Q: What surface does this nanobody cover on its target, a Sphingomonadales protein with a peptidase M17 leucyl aminopeptidase N-terminal domain?

The target sequence is: MGEISARTLGERRGVRFKVAQIDVLTEDVELLVVGMFEHDGSNLPTGGANQLDTVFQGTLSRLREGGIFKGTIGETLMLSTPPPPIKARALMLIGMGGSVPSPHLSIGGLTELAMRTALRMDARSAGCLLTWSEREIPSDLVEETATAMMEGALKAIEEAGKGASGEMDWIFDIRNGDATRTANALEQRLKGGRAQD

The starting nanobody is: QVQLVESGGGLVQPGGSLRLSCAASGFTFGLTTFGWYRQAPGKQRELVARFPIFGSTKYADSVKGRFTISGDNAKNTVYLQMNSLKPEDTAVYYCNAQPVSGIYTAGENDYWGQGTQVTVSS

The predicted pose of the binder on its target:
Amino acid sequence: MGEISARTLGERRGVRFKVAQIDVLTEDVELLVVGMFEHDGSNLPTGGANQLDTVFQGTLSRLREGGIFKGTIGETLMLSTPPPPIKARALMLIGMGGSVPSPHLSIGGLTELAMRTALRMDARSAGCLLTWSEREIPSDLVEETATAMMEGALKAIEEAGKGASGEMDWIFDIRNGDATRTANALEQRLKGGRAQD
Amino acid sequence: QVQLVESGGGLVQPGGSLRLSCAASGFTFGLTTFGWYRQAPGKQRELVARFPIFGSTKYADSVKGRFTISGDNAKNTVYLQMNSLKPEDTAVYYCNAQPVSGIYTAGENDYWGQGTQVTVSS
């Protein structure tokens, strides 16, 4: 069976938006953004954060247990030059909070933070694994969550303004929920968002 | 605690060279964009050179081909090599740092050194 192909959604001010299934170890991007929730009764992260923590020999879990990086909403941990086998040049771990109470309110701001960081670094490629990295999003929230993520990304691009130079490929991860529904919602928001005008 | 300290300024004749240094303590070098700015008397501060985390170095048109920005991770130092200096290059030169490292919550500050005077005069 063939692999799911990446899908290009469109462009805004030099940022080319794509969707694909991201593997946190093999994705060859300059910046990889991964969400990590606060402790929820388990000591181990799940999904993409768990794969990273395995490479780090449990260091991320220990930082969470020790209160150094708890996963509080918007808390960040930036790692440059992560060890093999991770191909990304830098990692951004973003705290997702204790639970996902209002995805469109939380995830939009977190996506905005991630995009702002990528632009500030002059990244030419970035992958974004926020809501899909540890926890499944309920099916009835897929479009709302995708819309909020694109809104956040576009807000960061608009705030960077005309000074943003260079081009960037930005990949949203699509593995939880319906990939087509997610891609369509992201695309609809990208093409309908003319707030800059 | 972060700190930026410039050195290497001075008086030089037209056509001469200077190398400015910026000691950048407390920054994670691979997570910080560095730059050199300058401010001449009566003018606004302007970008001279940018040393980004990713992507290519950038220069103001007025210094392209004459100035080179570089970094030395091992020494936590950013340099500006200034060749073929002109009287118009006379200014206070400032090191700038734009980190992406968070400490507790998302938010980045720009940081500035105190500046070093460069005077190009006969």
């Amino acid at each position: 069976m063939g692999e799911i192909s990446a899908r290009t959604l469109g462009e805004r001010r030099g940022v080319r938006f794509k969707v694909a299934q991201i593997d946190v170890l093999t994705e060859d991007v300059e910046l990889l953004v991964v969400g990590m929730f606060e402790h929820d009764g388990s000591n181990l992260p799940t999904g993409g954060a768990n794969q990273l923590d395995t490479v780090f020999q449990g260091t991320l879990s220990r930082l969470r247990e020790g209160g150094i990086f708890k996963g509080t909403i918007g808390e960040t941990l930036m790692l440059s030059t992560p060890p093999p086998p991770i191909k990304a040049r830098a990692l951004m771990l973003i705290g997702m909070g204790g639970s996902v109470p209002s995805p469109h309110l939380s995830i939009g701001g977190l996506t905005e933070l991630a995009m702002r960081t990528a632009l500030r670094m002059d990244a030419r490629s970035a992958g974004c694994l926020l809501t899909w990295s540890e926890r499944e999003i309920p099916s009835d929230l897929v479009e709302e969550t995708a819309t909020a993520m694109m809104e956040g990304a576009l807000k960061a691009i608009e705030e960077a303004g005309k000074g943003a130079s260079g081009e960037m490929d930005w990949i949203f991860d699509i593995r939880n929920g319906d990939a087509t529904r997610t891609a369509n919602a992201l695309e609809q928001r990208l093409k309908g968002g003319r707030a800059q005008d | 605690q972060v700190q930026l300290v410039e050195s290497g300024g001075g008086l030089v004749q037209p056509g001469g060279s200077l190398r400015l240094s910026c000691a950048a303590s407390g920054f994670t070098f691979g997570l910080t964009t560095f730059g050199w700015y300058r401010q001449a008397p009566g003018k606004q501060r302007e970008l001279v050179a940018r040393f980004p985390i990713f992507g290519s170095t950038k220069y103001a048109d007025s210094v392209k081909g004459r100035f080179t920005i570089s970094g030395d991770n091992a020494k936590n130092t950013v340099y500006l090599q200034m060749n073929s200096l002109k009287p118009e290059d006379t200014a206070v030169y400032y090191c700038n740092a734009q980190p992406v490292s968070g400490i507790y919550t998302a938010g980045e500050n720009d940081y500035w050194g105190q500046g070093t005077q460069v005077t190009v005069s006969s």

A: It covers a helix carrying T117, R120 and M121, a strand carrying M78 and S80, and loop residues including E30, R89 and D122. Numbering runs sequentially along each chain, without an antibody scheme. All structures and binding effects here are computed, not measured.

Q: What does F54I do in the nanobody's CDR2?

A: F54 rests against the target's E30, R89, M121 and A123, with a backbone hydrogen bond to M121. The substitution is predicted to impair binding severely. The mutant has no reliable pose, so any reason is tentative, but branched isoleucine may fit poorly where a flat ring lay.

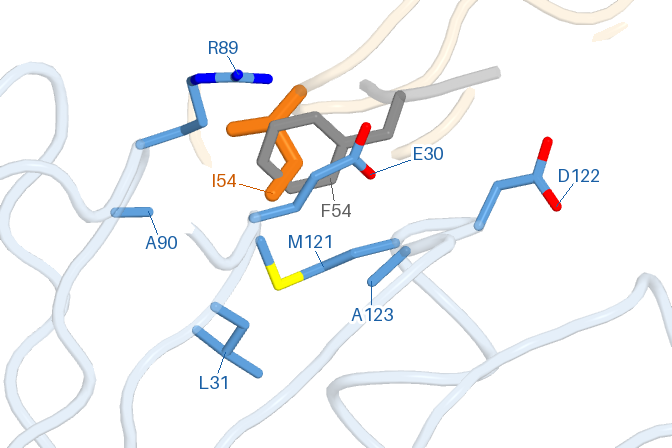
F54I near target E30, R89 and M121, with the old side chain gray, the new one orange and target residues blue. Here and below, any dashes link polar atoms that lie close in one sampled model; the text goes by what most predictions agree on, which may be fewer bonds.

Q: And F54E, replacing the same ring?

A: Again, predicted binding is greatly impaired. No dependable pose emerges; a negative charge may be unwelcome beside target E30.

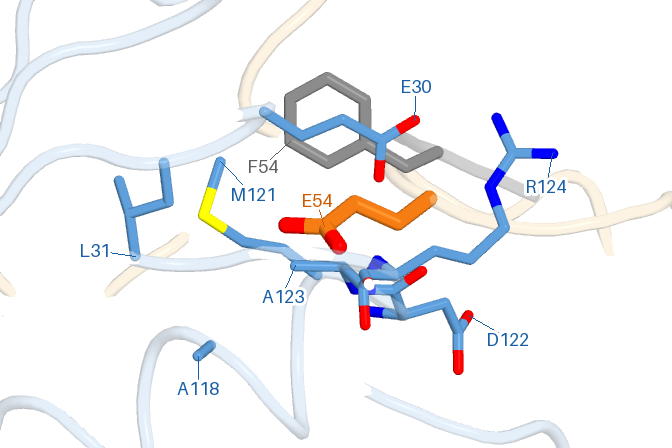
F54E laid onto the earlier design's pose, near target E30, M121 and D122.

Q: What about I53Y, next door?

A: I53 lies against target M121. Tyrosine is predicted to impair binding sharply. The pose becomes uncertain, perhaps because the larger ring lacks room.

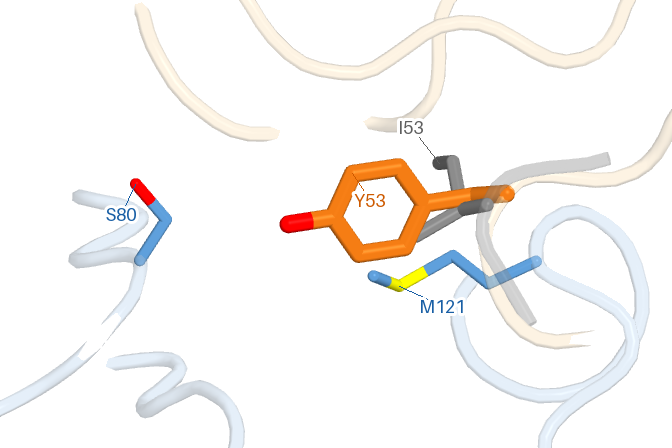
I53Y beside target S80 and M121.

Q: How does Q98F fare in CDR3?

A: Q98 only grazes target R120. This mutant is predicted to improve binding and becomes the current lead. F98 packs against T117 and R120, probably giving the helix a broader nonpolar partner. The pose also shifts: binder R50 and V100 gain hydrogen bonds to L119 and S80, and K58 meets D122, while binder L31 leaves M78 and S80 and I53 loses its packing against M121.

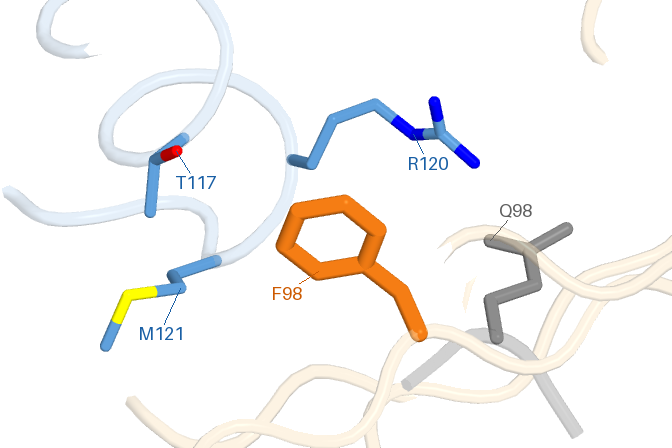
Q98F with target T117, R120 and M121.

Q: What happens with Y104L on that lead?

A: Y104 pairs its backbone with target T76 and lies against M78. Leucine is predicted to impair binding heavily. With no trustworthy pose, one can only suggest that an aromatic ring helps hold CDR3 along the strand.

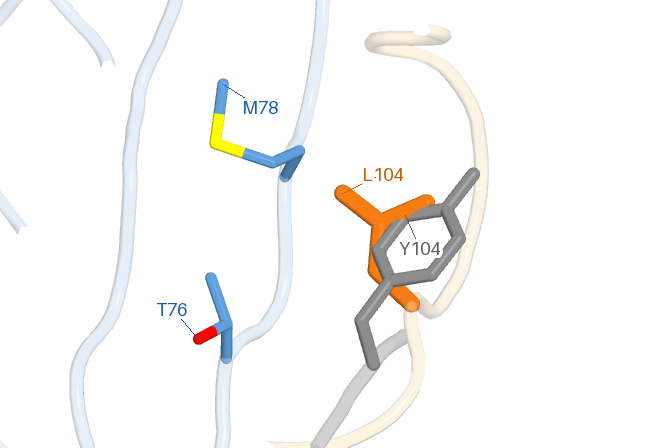
Y104L beside target T76 and M78.

Q: And D110S?

A: Binder D110 forms a salt bridge with target R120. The prediction is a large impairment of binding. Serine hardly reaches R120, and binder A106 loses its backbone hydrogen bond to G74. The charge pair probably helps anchor the loop.

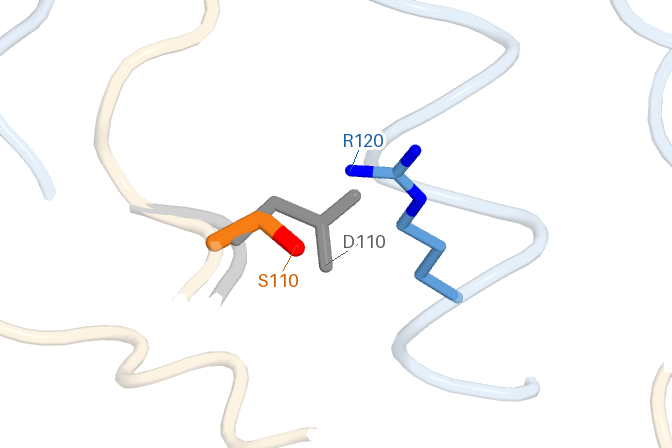
D110S with target R120.

Q: What does F54E do now that F98 is present?

A: Here F54 contacts target E30, R89 and M121. Glutamate is predicted to impair binding in this setting too. It finds no lasting partner, and binder K58 loses contact with D122, suggesting that an acid cannot replace the ring's packing.

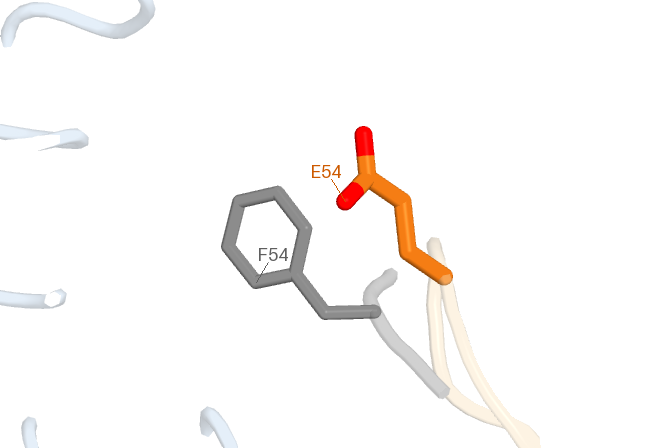
F54E, with the old binder laid onto the new pose and no target residue close enough to draw.

Q: What about S56R in CDR2?

A: S56 has no stable contact with the target. Arginine is predicted to improve binding, making Q98F+S56R the current lead. R56 forms a salt bridge with E30, hydrogen-bonds to the D122 backbone and packs against R124. These gains apparently outweigh the nearby positive charges of R89 and R124.

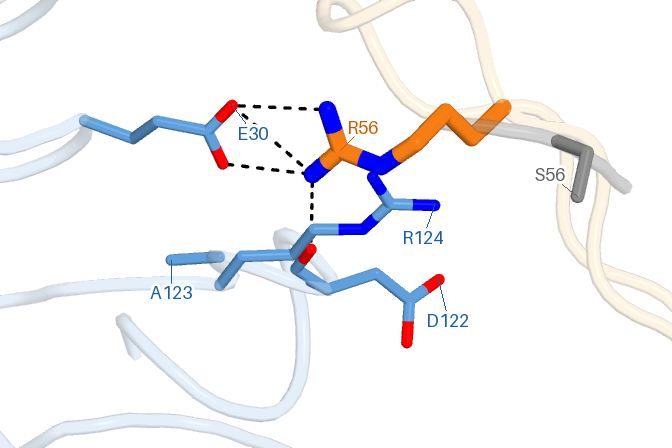
S56R among target E30, D122, A123 and R124.

Q: How does G102K compare?

A: Binder G102 makes a backbone hydrogen bond with the backbone of target M78. Lysine is predicted to impair binding. That bond disappears and K102 merely brushes T76, while binder Y37 and R50 lose contacts with R120 and L119. Glycine's small size and flexibility probably let the loop lie close to the strand.

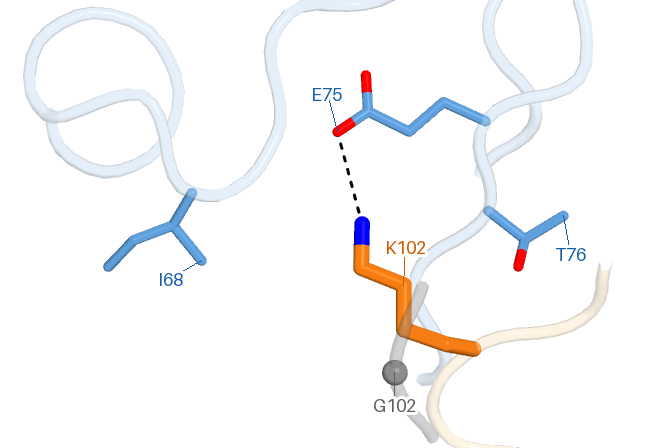
G102K, with the old binder laid onto the new pose, near target I68, E75 and T76.

Q: What if F98Q restores the original residue?

A: F98 now touches target T117, R120 and M121. Reverting it is predicted to impair binding. Glutamine scarcely meets R120, and the pose shifts, returning binder L31 to M78 and S80 but costing Y37 and R50 hydrogen bonds to the helix. The ring seems to matter with R56 present too.

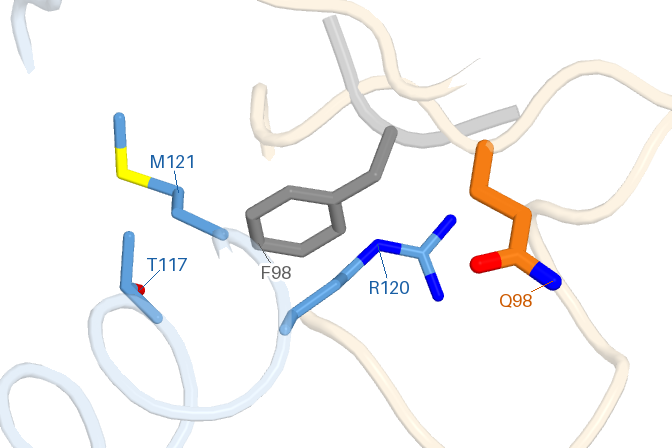
F98Q with target T117, R120 and M121.

Q: And Y104W?

A: Y104 hydrogen-bonds to target T76 through its backbone and packs against M78. Predicted binding is essentially unchanged, so tyrosine stays. Tryptophan keeps the backbone pairing and the M78 contact, though one hydrogen bond to T76 goes. Set beside leucine, this suggests a preference for an aromatic ring.

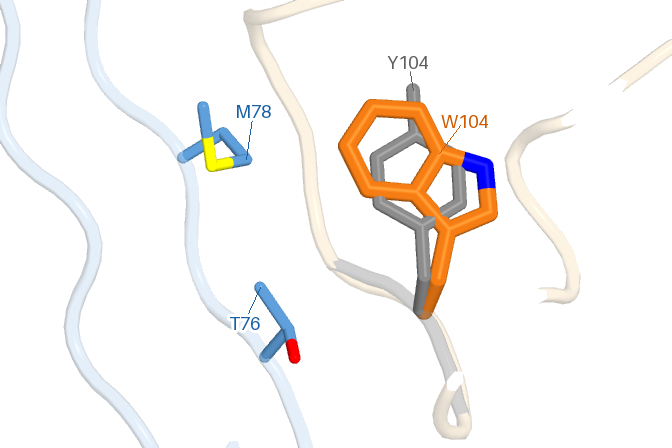
Y104W beside target T76 and M78.

Q: What does A106Q do?

A: Binder A106 sits against target G74, joined by a backbone hydrogen bond. The mutant is predicted to bind about as well and is not kept. Glutamine preserves both interactions and also reaches L113, an extra contact that brings no evident benefit.

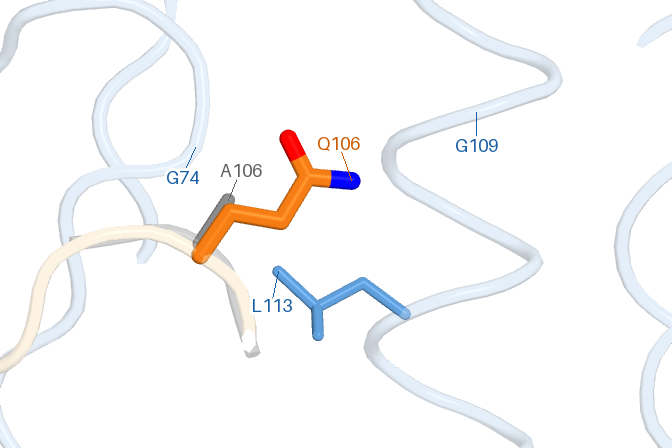
A106Q near target G74, G109 and L113.

Q: What about P52N in CDR2?

A: P52 rests on target D122. Asparagine is predicted to improve binding, and Q98F+S56R+P52N becomes the current lead. N52 hydrogen-bonds to the backbone of M121 and D122, which proline's side chain cannot do. That likely outweighs small losses elsewhere, including binder Y37's bond to R120 and F98's contact with M121.

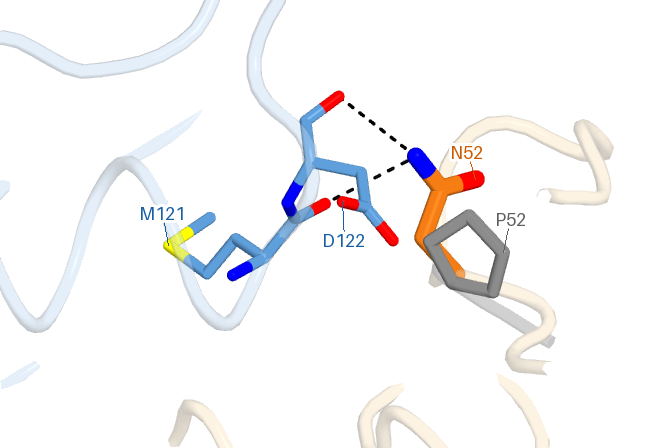
P52N with target M121 and D122.

Q: How does V100L fare?

A: Binder V100 packs against target M78 and M121, and its backbone hydrogen-bonds to S80. Leucine makes no appreciable difference to predicted binding, and valine remains. The same contacts persist, so either aliphatic side chain seems to suit the two methionines.

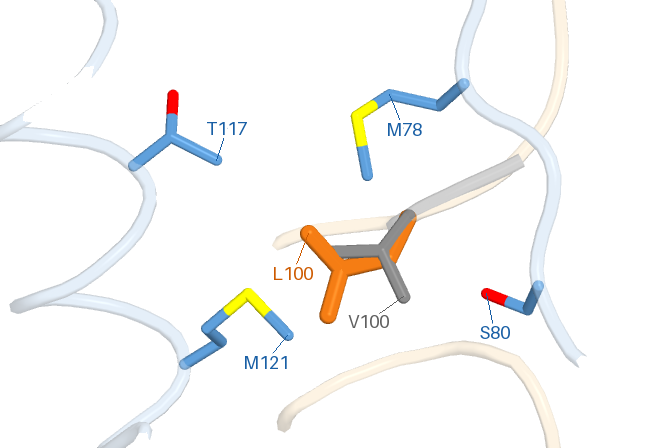
V100L among target M78, S80, T117 and M121.

Q: And I53T?

A: In this lead, I53 only skims target S80 and M121. The predicted effect on binding is neutral, and isoleucine is retained. Threonine makes no persistent contact, and binder V100 loses its packing against M78. Position 53 apparently contributes little here, though tyrosine's earlier result suggests a size limit.

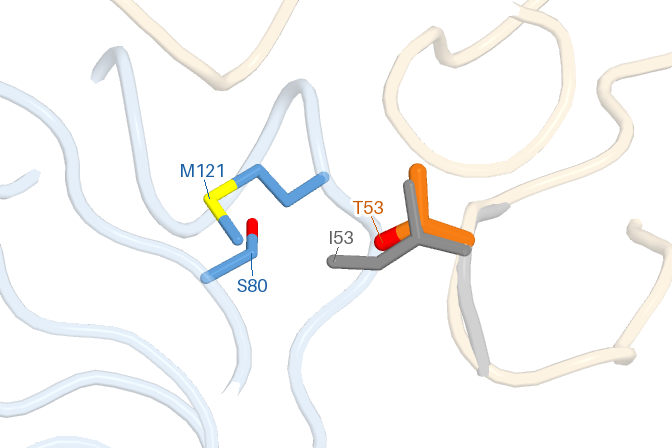
I53T beside target S80 and M121.

Q: What happens with F98R?

A: F98 lies against target T117 and R120. Arginine is predicted to impair binding drastically. It still touches R120 but puts two positive charges together, and repulsion is the likely cost. The pose shifts, breaking hydrogen bonds from binder N96 to R120 and from K58 to S165.

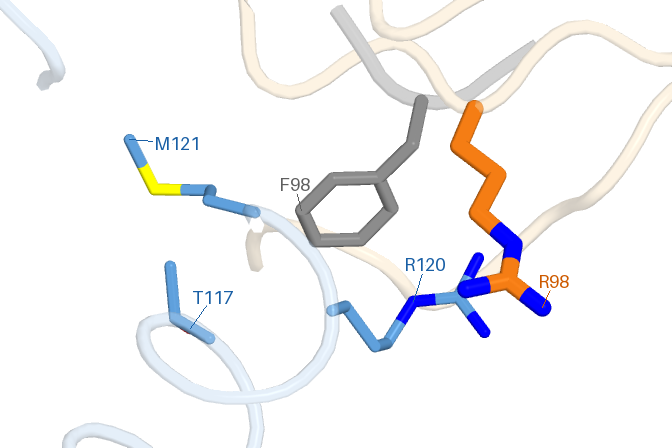
F98R with target T117, R120 and M121.

Q: And V100Y?

A: V100 contacts target M78, M121 and S80. With tyrosine, binding is predicted to be impaired. Y100 still meets both methionines, but its backbone bonds to T76 instead of S80. Despite some new contacts, binder G102 loses its bond to M78, N52 its bond to D122, and I103 its contact with I68. The ring is probably too bulky to leave its neighbors in place.

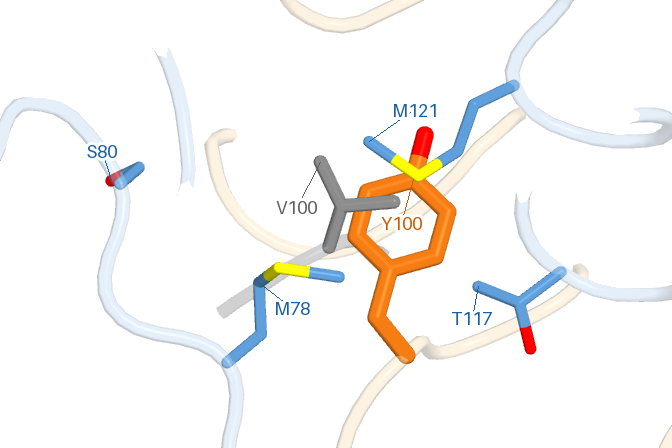
V100Y among target M78, S80, T117 and M121.

Q: What does F54H do?

A: F54 packs against target E30, R89 and M121. Histidine leaves predicted binding about level, so phenylalanine stays. H54 keeps only the R89 contact. Since isoleucine and glutamate fared poorly in earlier backgrounds, a flat ring may matter more than covering the whole patch.

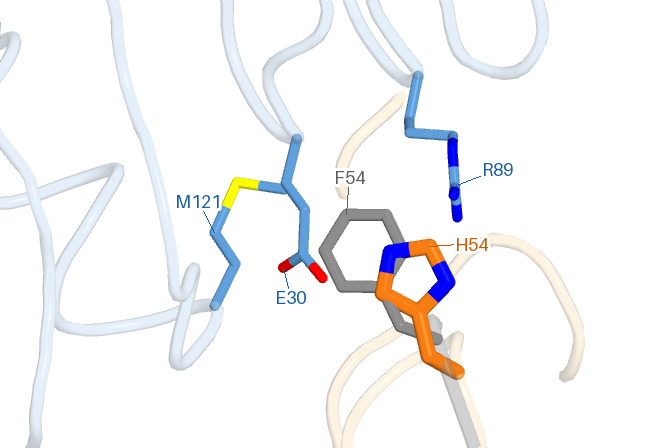
F54H near target E30, R89 and M121.

Q: Which design is best overall?

A: The one carrying P52N+S56R+Q98F, which is predicted to improve binding greatly over the start and has a confidently modelled interface.

Its sequence is: QVQLVESGGGLVQPGGSLRLSCAASGFTFGLTTFGWYRQAPGKQRELVARFNIFGRTKYADSVKGRFTISGDNAKNTVYLQMNSLKPEDTAVYYCNAFPVSGIYTAGENDYWGQGTQVTVSS

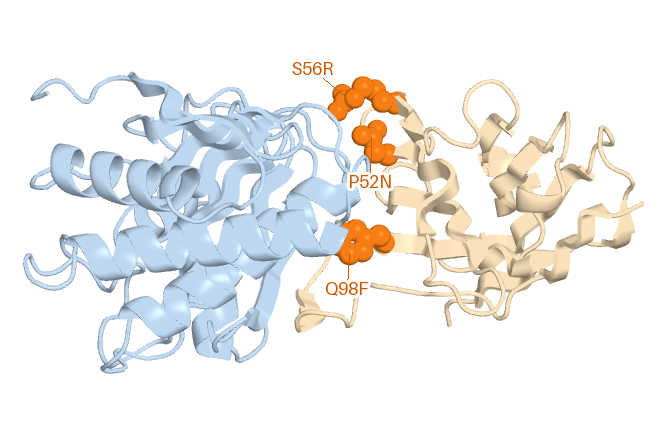
The whole final complex, with the target pale blue, the binder pale orange and side chains that differ from the start as orange spheres.

Q: What does this target want from a binder?

A: At the helix, the predictions favor phenylalanine at binder position 98 against T117 and R120, with aspartate at 110 pairing with R120. Along the strand, they favor valine or leucine at 100, glycine at 102 for backbone pairing with M78, and tyrosine or tryptophan at 104.

In CDR2, they favor asparagine at 52 to bond to the backbone of M121 and D122, a ring such as phenylalanine or histidine at 54, and arginine at 56 to reach E30. Binder R50 and K58 also form salt bridges with D122 in the final model, though neither is varied. Positions 53 and 106 tolerate some change.

The predictions argue against a positive charge at 98, removing the acid at 110, tyrosine at 53 or 100, lysine at 102, and trading the rings at 54 and 104 for the nonaromatic side chains tried.